The surface that this nanobody covered on its target, a sulfurtransferase from Pseudomonadota, was built mostly of helices, with short stretches of loop alongside. Acidic side chains were plentiful there, mixed with lysines and a few aromatic and aliphatic residues.

Target sequence: MKRDEEGYLVNPEDWTKEIAIELAKEEQLELNDECWIVIDFIRDYYSKRKIVVDIRHVVKHLVNELDYDKKQARNQIFKLFPYGYVKQACKIAGMKRPRGWSSG

Starting nanobody: EVQLLESGGGEVQPGGSLRLSCAASGFTVSKHFVSWYRQAPGKQREWVSVITRRGDAAYAESVKGRFTISRDNAKNTLYLQMSSLRAEDTAVYYCAKPDGRKTPGGRYWGQGTLVTVKP

Co-folded model of the target and the binder:
Amino acid sequence: MKRDEEGYLVNPEDWTKEIAIELAKEEQLELNDECWIVIDFIRDYYSKRKIVVDIRHVVKHLVNELDYDKKQARNQIFKLFPYGYVKQACKIAGMKRPRGWSSG
Amino acid sequence: EVQLLESGGGEVQPGGSLRLSCAASGFTVSKHFVSWYRQAPGKQREWVSVITRRGDAAYAESVKGRFTISRDNAKNTLYLQMSSLRAEDTAVYYCAKPDGRKTPGGRYWGQGTLVTVKP
Repeated sequence: MKRDEEGYLVNPEDWTKEIAIELAKEEQLELNDECWIVIDFIRDYYSKRKIVVDIRHVVKHLVNELDYDKKQARNQIFKLFPYGYVKQACKIAGMKRPRGWSSG
Repeated sequence: EVQLLESGGGEVQPGGSLRLSCAASGFTVSKHFVSWYRQAPGKQREWVSVITRRGDAAYAESVKGRFTISRDNAKNTLYLQMSSLRAEDTAVYYCAKPDGRKTPGGRYWGQGTLVTVKP
């Protein structure tokens, strides 16, 4: 599969769970069940809408599925993906690098 | 009341197979993310596998290709088929359902079932 200079998949349709594990290894992350809950939601949202889901929708998803409050859900996302929602969660989920995204 | 009851553990030779079961009550397995974890003596509990609500499976790298998670929605039961077992797979195996309200990353856990792979 093709990856851009920042390591994102160029074509999200090339993604597999095996690729997600490899991308996570590059980030020195072991994917646990809550990681997969986030990744699955990002992929499902993309399959239906063809856009990368905003973190606020992921927060709501965790509130609904894991019975967190909003603050707990947001904190958990950054505990699971310490260097950022876009740079880690979306990247591991096989999303393209977002337009207008800074390196931050 | 959420309850998870693991079974199917036992003693096995290297290269052997076991099938673990997790009978669930108090929730519907197909409506939640449900997972297997394991804990070897003296180590932290580690994630093994998850099945998503859509039925998609994911695995820790250490067990990929050897373990298969599945579920039977009619029996409300989660399974872990283990094959090509190795000594490092020796652990107590737990099934788990998320419980985020009490603690971020928290789980309802079963009591566990012991798998011993002889050296």

All structures and changes in binding described here were computed, and none was measured. Residues are numbered sequentially along each chain, without an antibody numbering scheme.

In the starting model, the binder's Ser35, Tyr37 and Arg107 converged on target Asp33, and its framework Trp47 lay across the target's Leu31, Asn32, Asp33 and Trp36. Among the binding loops, CDR2 reached target Asp40 and Glu65, while CDR3 followed the stretch from Leu66 to Gln72. Each trial made one mutation in the best design so far.

With P104H in CDR3, the binder was expected to bind about as tightly as before. Pro104 had rested against target Gln72, whereas histidine found no lasting partner. The binder shifted, losing the hydrogen bond from its Gly105 backbone to target Tyr68 but bringing its Phe33 against target Trp36. Such exchanges may have cancelled out, and proline was retained.

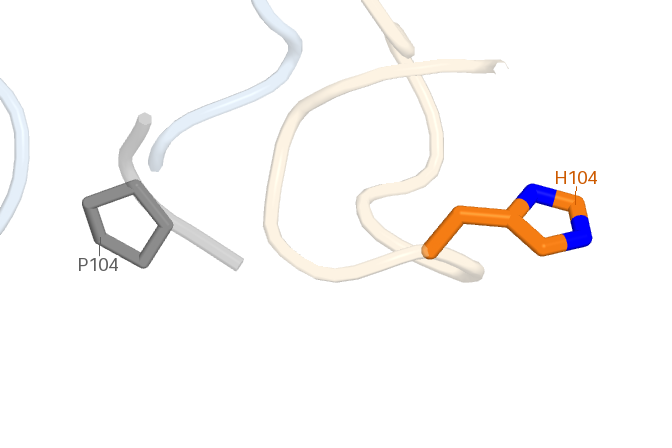
P104H, with the old binder laid onto the new pose, the old side chain gray and the new one orange; target residues, elsewhere blue, are too distant to be drawn. The close-ups each come from a single predicted structure, whose polar contacts are dashed; the text follows the consensus of the predictions, so the two can differ.

The R54Y substitution in CDR2 was predicted to enhance affinity greatly. Arg54 had formed a salt bridge with target Asp40, and tyrosine packed against that same residue. Elsewhere, binder Pro98 met target Ile37, and binder Arg107 parted from target Glu34. An exposed ion pair often barely repays the cost of shedding water, so a ring covering the surface may have been worth more. The mutation was carried forward.

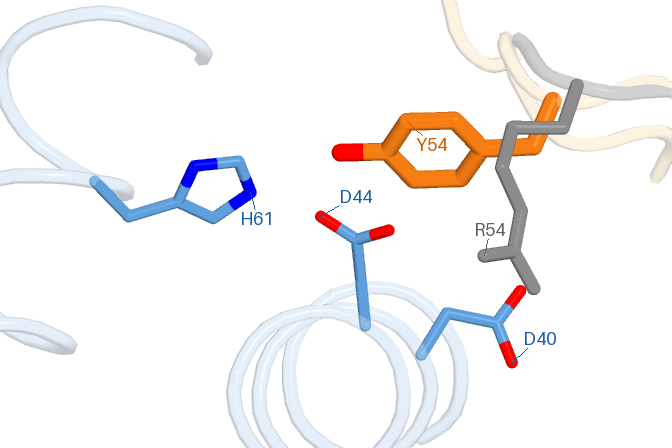
R54Y beside target Asp40, Asp44 and His61.

Introducing R101S into CDR3 decreased the modelled affinity. Serine still touched target Asp67 but could not reproduce the arginine's salt bridge to it. The loss of positive charge beside this acidic loop residue was the likely cost, and Arg101 stayed.

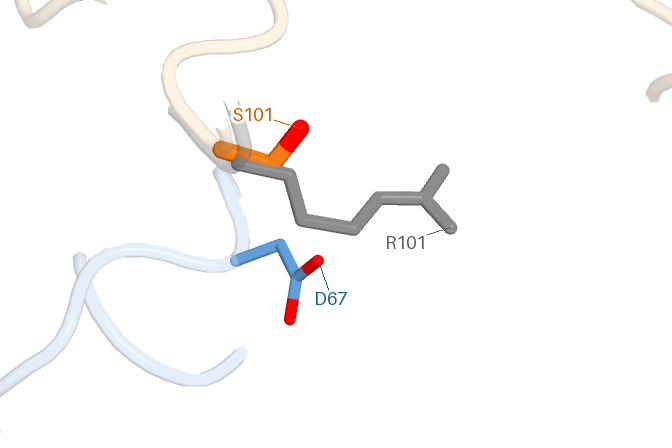
R101S beside target Asp67.

For the R53K variant in CDR2, the computed affinity improved. Lysine preserved the salt bridge to target Glu65 without the arginine's packing against it. Binder Asp56 gained a salt bridge to target Lys17 and binder Pro98 settled against target Leu66, although binder Val50 left target Trp36. The benefit may therefore have arisen away from the mutated residue. Lys53 was kept alongside Tyr54.

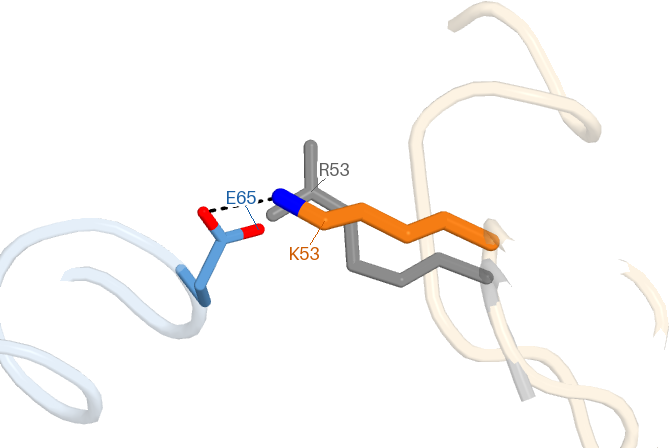
R53K beside target Glu65.

As a result of G100P in CDR3, much predicted affinity was lost. Gly100 had made a main-chain hydrogen bond with the backbone of target Leu66. Proline instead lay against the target's Leu66, Asp67 and Tyr68. It has no amide hydrogen to donate and restricts the backbone, penalties that the added packing apparently could not offset. Glycine remained.

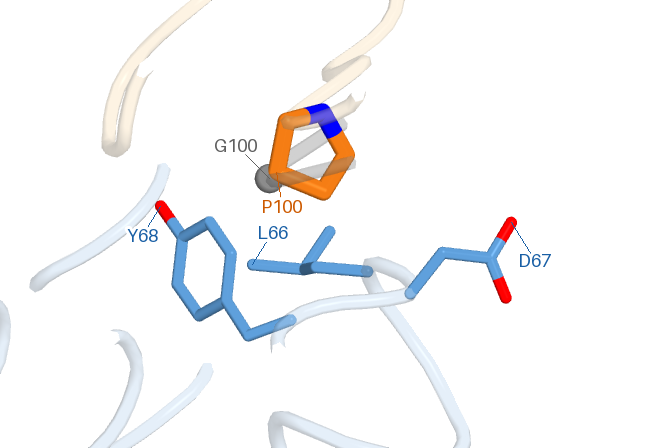
G100P with target Leu66, Asp67 and Tyr68.

Following S35K in CDR1, the modelled complex showed severely impaired binding. Ser35 had sat against target Asp33 and hydrogen-bonded to it, but the lysine variant could not be placed reliably on the target. Despite its complementary charge, lysine was plausibly too long for the space, and it was not adopted.

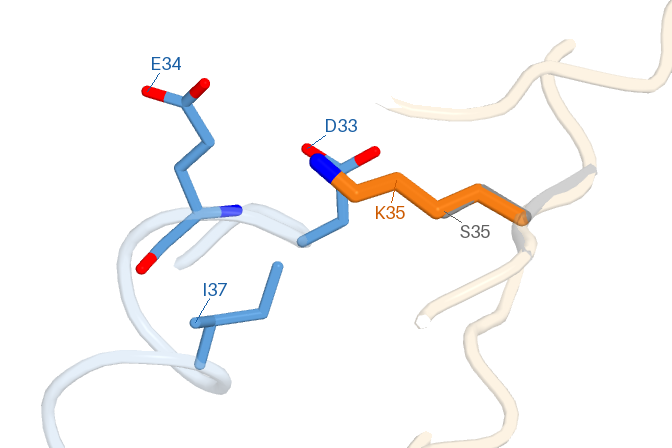
S35K laid onto the earlier design's pose, with target Asp33, Glu34 and Ile37.

With G100K, the binder was expected to bind far less tightly. No dependable arrangement of the complex emerged, so the fate of the backbone bond to target Leu66 could not be read. Together with the proline result, this suggested that the loop needed glycine's small size or conformational freedom. Gly100 stayed.

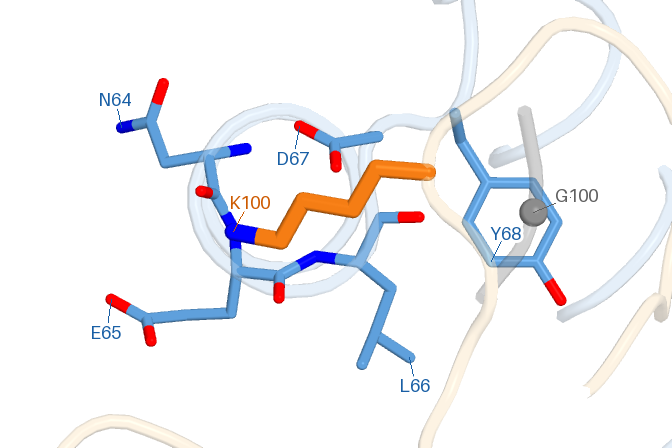
G100K laid onto the earlier design's pose, with target residues Asn64 through Tyr68.

The P98M substitution in CDR3 reduced the predicted affinity. Proline had touched target Ile37 and Leu66, and methionine extended that footprint to Asp33 and Glu34. However, the salt bridges from binder Asp56 to target Lys17 and from binder Glu61 to target Lys25 disappeared. The longer side chain may have disturbed the seating of the whole domain, and the mutation was dropped.

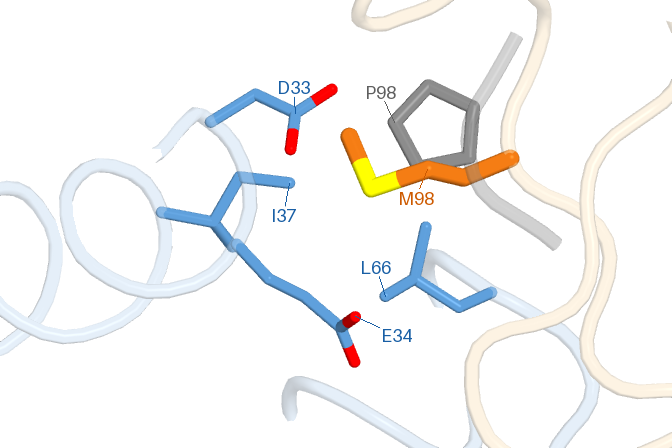
P98M with target Asp33, Glu34, Ile37 and Leu66.

Introducing D56G into CDR2 lowered the computed affinity. Glycine removed a negative charge from the vicinity of target Asp40, but it also gave up the salt bridge to target Lys17 and made no stable contact of its own. Binder Glu61 lost its pairing with target Lys25 as well. The attractions seemed to outweigh the repulsion, and Asp56 was retained.

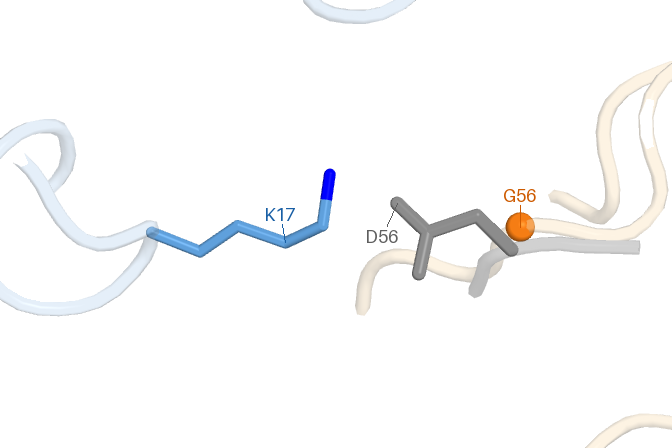
D56G beside target Lys17.

For the S35Y variant, the predicted affinity declined sharply. Whereas serine had hydrogen-bonded to target Asp33, tyrosine left the binder without a well-defined position. Tyrosine also carries a hydroxyl, but on a much larger frame, so bulk was the likeliest fault it shared with lysine. Serine stayed.

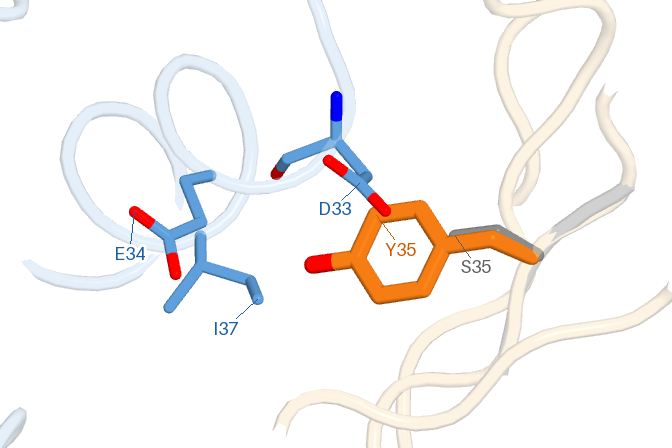
S35Y laid onto the earlier design's pose, with target Asp33, Glu34 and Ile37.

As a result of P104L, modelled affinity was lost. Leucine did not maintain the proline's contact with target Gln72 and found no substitute. Histidine had given up the same contact without penalty in an earlier design, so that loss alone did not explain the result. Pro104 was kept.

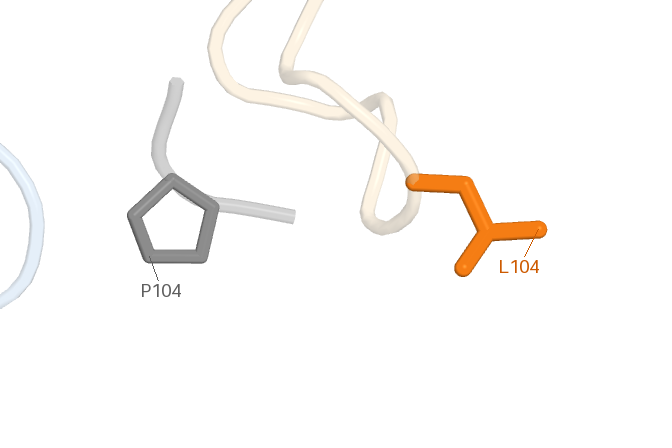
P104L, with the old binder laid onto the new pose and no target residue near enough to draw.

Following R101L, the complex was predicted to bind much more weakly. In the best design so far, Arg101 packed against target Asp67, and leucine did likewise, while binder Phe33 moved from target Glu65 to Asp40. The contacts hardly accounted for so large an effect, but leucine, like serine, removed a positive charge near a carboxylate. Arginine remained.

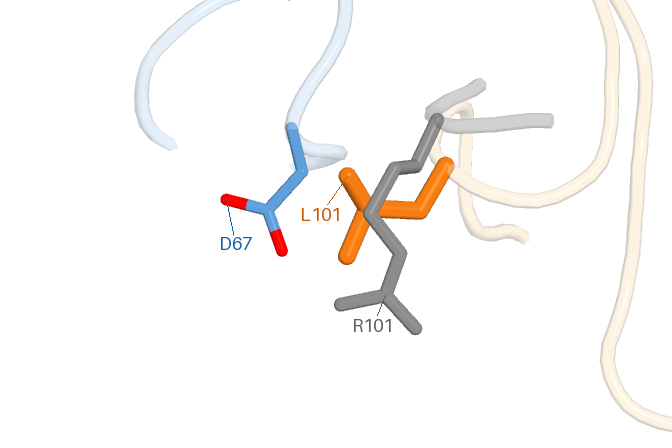
R101L beside target Asp67.

With T52L in CDR2, the binder was expected to bind more tightly. Threonine had only grazed target Asp40, whereas leucine packed against both Asp40 and Trp36. Binder Tyr54 gained a hydrogen bond to target Lys48, and binder Asp56 no longer lay close to target Asp40, although the salt bridge from binder Lys53 to target Glu65 opened. Covering the tryptophan ring with an aliphatic side chain probably contributed to the gain. Leu52 joined Lys53 and Tyr54 in the best design so far.

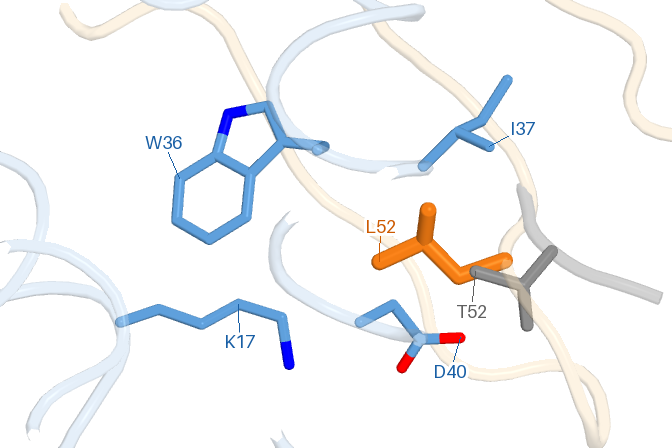
T52L with target Lys17, Trp36, Ile37 and Asp40.

The R107N substitution in CDR3 reduced the computed affinity. Arg107 had formed a salt bridge with target Asp33, but the shorter, neutral asparagine held no consistent contact. The bond from binder Tyr54 to target Lys48 also disappeared. Reach and charge both seemed useful at this acidic patch, and arginine was retained.

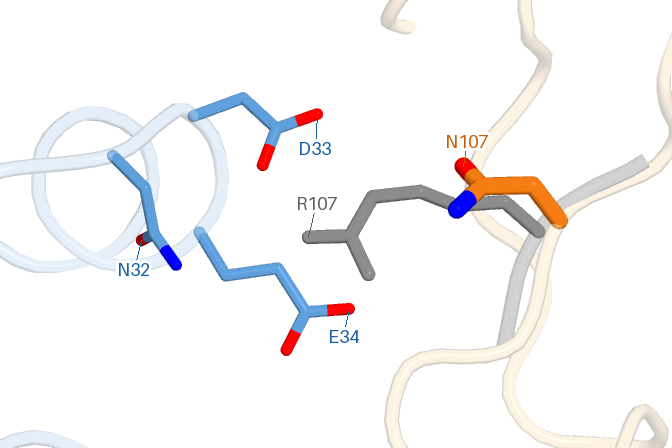
R107N with target Asn32, Asp33 and Glu34.

Introducing G100P into the binder, which now carried Leu52, decreased its predicted affinity. Proline again traded the backbone bond with target Leu66 for packing along Leu66, Asp67 and Tyr68, and binder Arg101 lost its salt bridge to Asp67. A new hydrogen bond from the proline's backbone to target Gln72 may have helped make the penalty smaller than before, but glycine stayed.

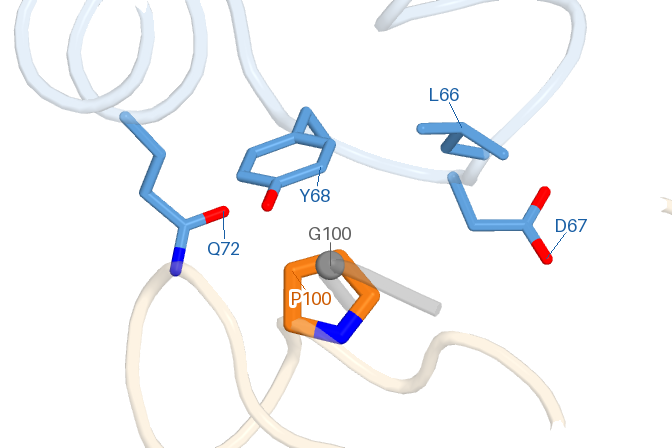
G100P with target Leu66, Asp67, Tyr68 and Gln72.

For the D99L variant in CDR3, the modelled affinity held roughly steady. Asp99 had sat near the like charge of target Asp67, and leucine relieved this without engaging the target itself. Binder Lys53 regained target Glu65, but the hydrogen bonds from binder Gly100 to target Leu66 and from binder Tyr54 to target Lys48 were lost. Gains and losses appeared to balance, and the mutation was not kept.

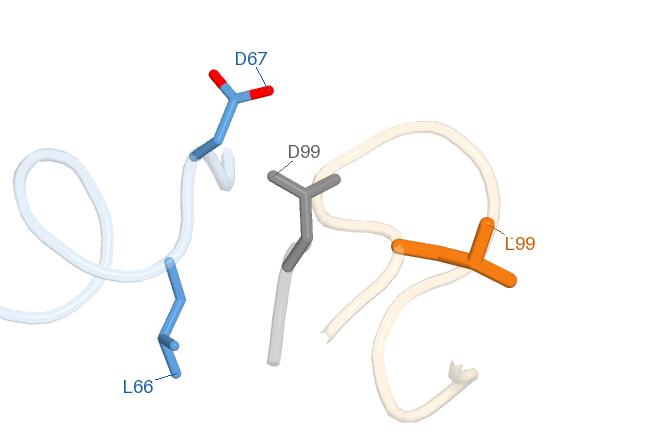
D99L with target Leu66 and Asp67.

As a result of R101K, predicted affinity was neither appreciably gained nor lost. Lysine lay against target Asp67 without forming the arginine's salt bridge. Set beside the serine and leucine results, this suggested that a long, positively charged side chain mattered more than a precise ion pair. Arg101 was left in place.

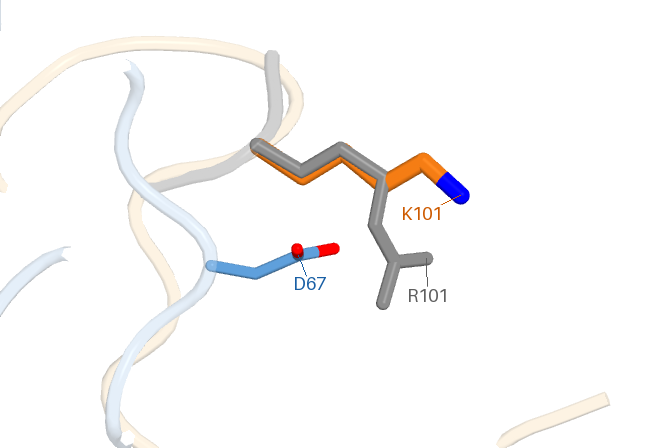
R101K beside target Asp67.

Following A58Y in CDR2, the computed complex showed impaired binding. Tyrosine touched target Lys17 and Trp36 just as alanine had, but among other rearrangements binder Leu52 came away from Trp36 and binder Ser35 no longer packed against target Asp33. The ring probably displaced useful neighbors without reaching a new partner. Alanine remained.

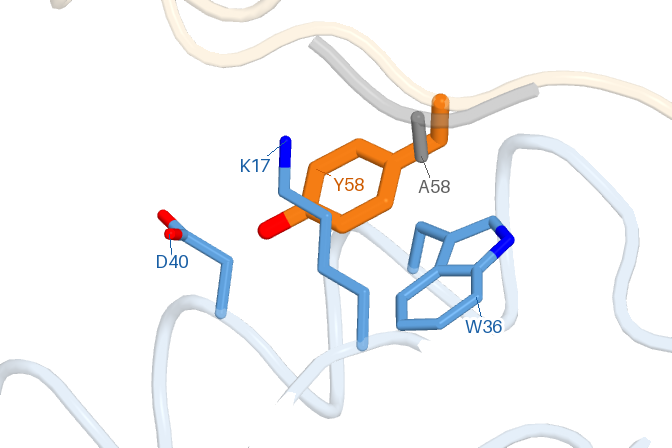
A58Y with target Lys17, Trp36 and Asp40.

With F33Y in CDR1, the binder was expected to bind about as tightly. The ring still lay on target Ile37 and Glu65, and tyrosine added packing and a hydrogen bond to target His61. That bond may only have replaced interactions with water, and Phe33 was retained.

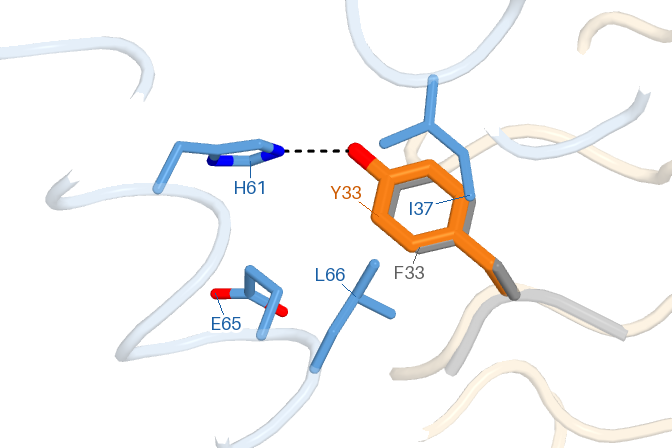
F33Y with target Ile37, His61, Glu65 and Leu66.

The best design overall carried T52L, R53K and R54Y, adjacent mutations in CDR2, and was predicted to bind far better than the starting nanobody, in a confidently modelled complex.

Final nanobody: EVQLLESGGGEVQPGGSLRLSCAASGFTVSKHFVSWYRQAPGKQREWVSVILKYGDAAYAESVKGRFTISRDNAKNTLYLQMSSLRAEDTAVYYCAKPDGRKTPGGRYWGQGTLVTVKP

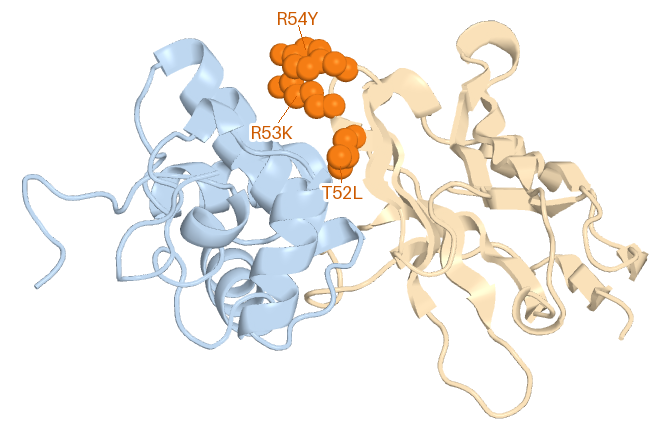
The whole final complex, with the target pale blue, the binder pale orange and the side chains that differ from the start as orange spheres.

Taken together, the predictions favored a binder that surrounded target Asp33 with a small hydrogen-bonding serine at position 35 and a long, cationic arginine at 107. Framework Tyr37 and Trp47 accompanied them but were never varied. In CDR2 the preferred arrangement was leucine at 52 against target Trp36, lysine at 53, tyrosine at 54 within reach of target Lys48, aspartate at 56 opposite target Lys17, and a small residue at 58. Along the target's Leu66 to Gln72, the models favored prolines at binder positions 98 and 104, glycine at 100 and a positive charge at 101, while either phenylalanine or tyrosine served at 33. They disfavored bulk at 35 or 58, replacement of Gly100, and removal of the charges at 56, 101 or 107. Touching more of the target did not by itself improve predicted binding, particularly when existing hydrogen bonds or salt bridges were given up in exchange.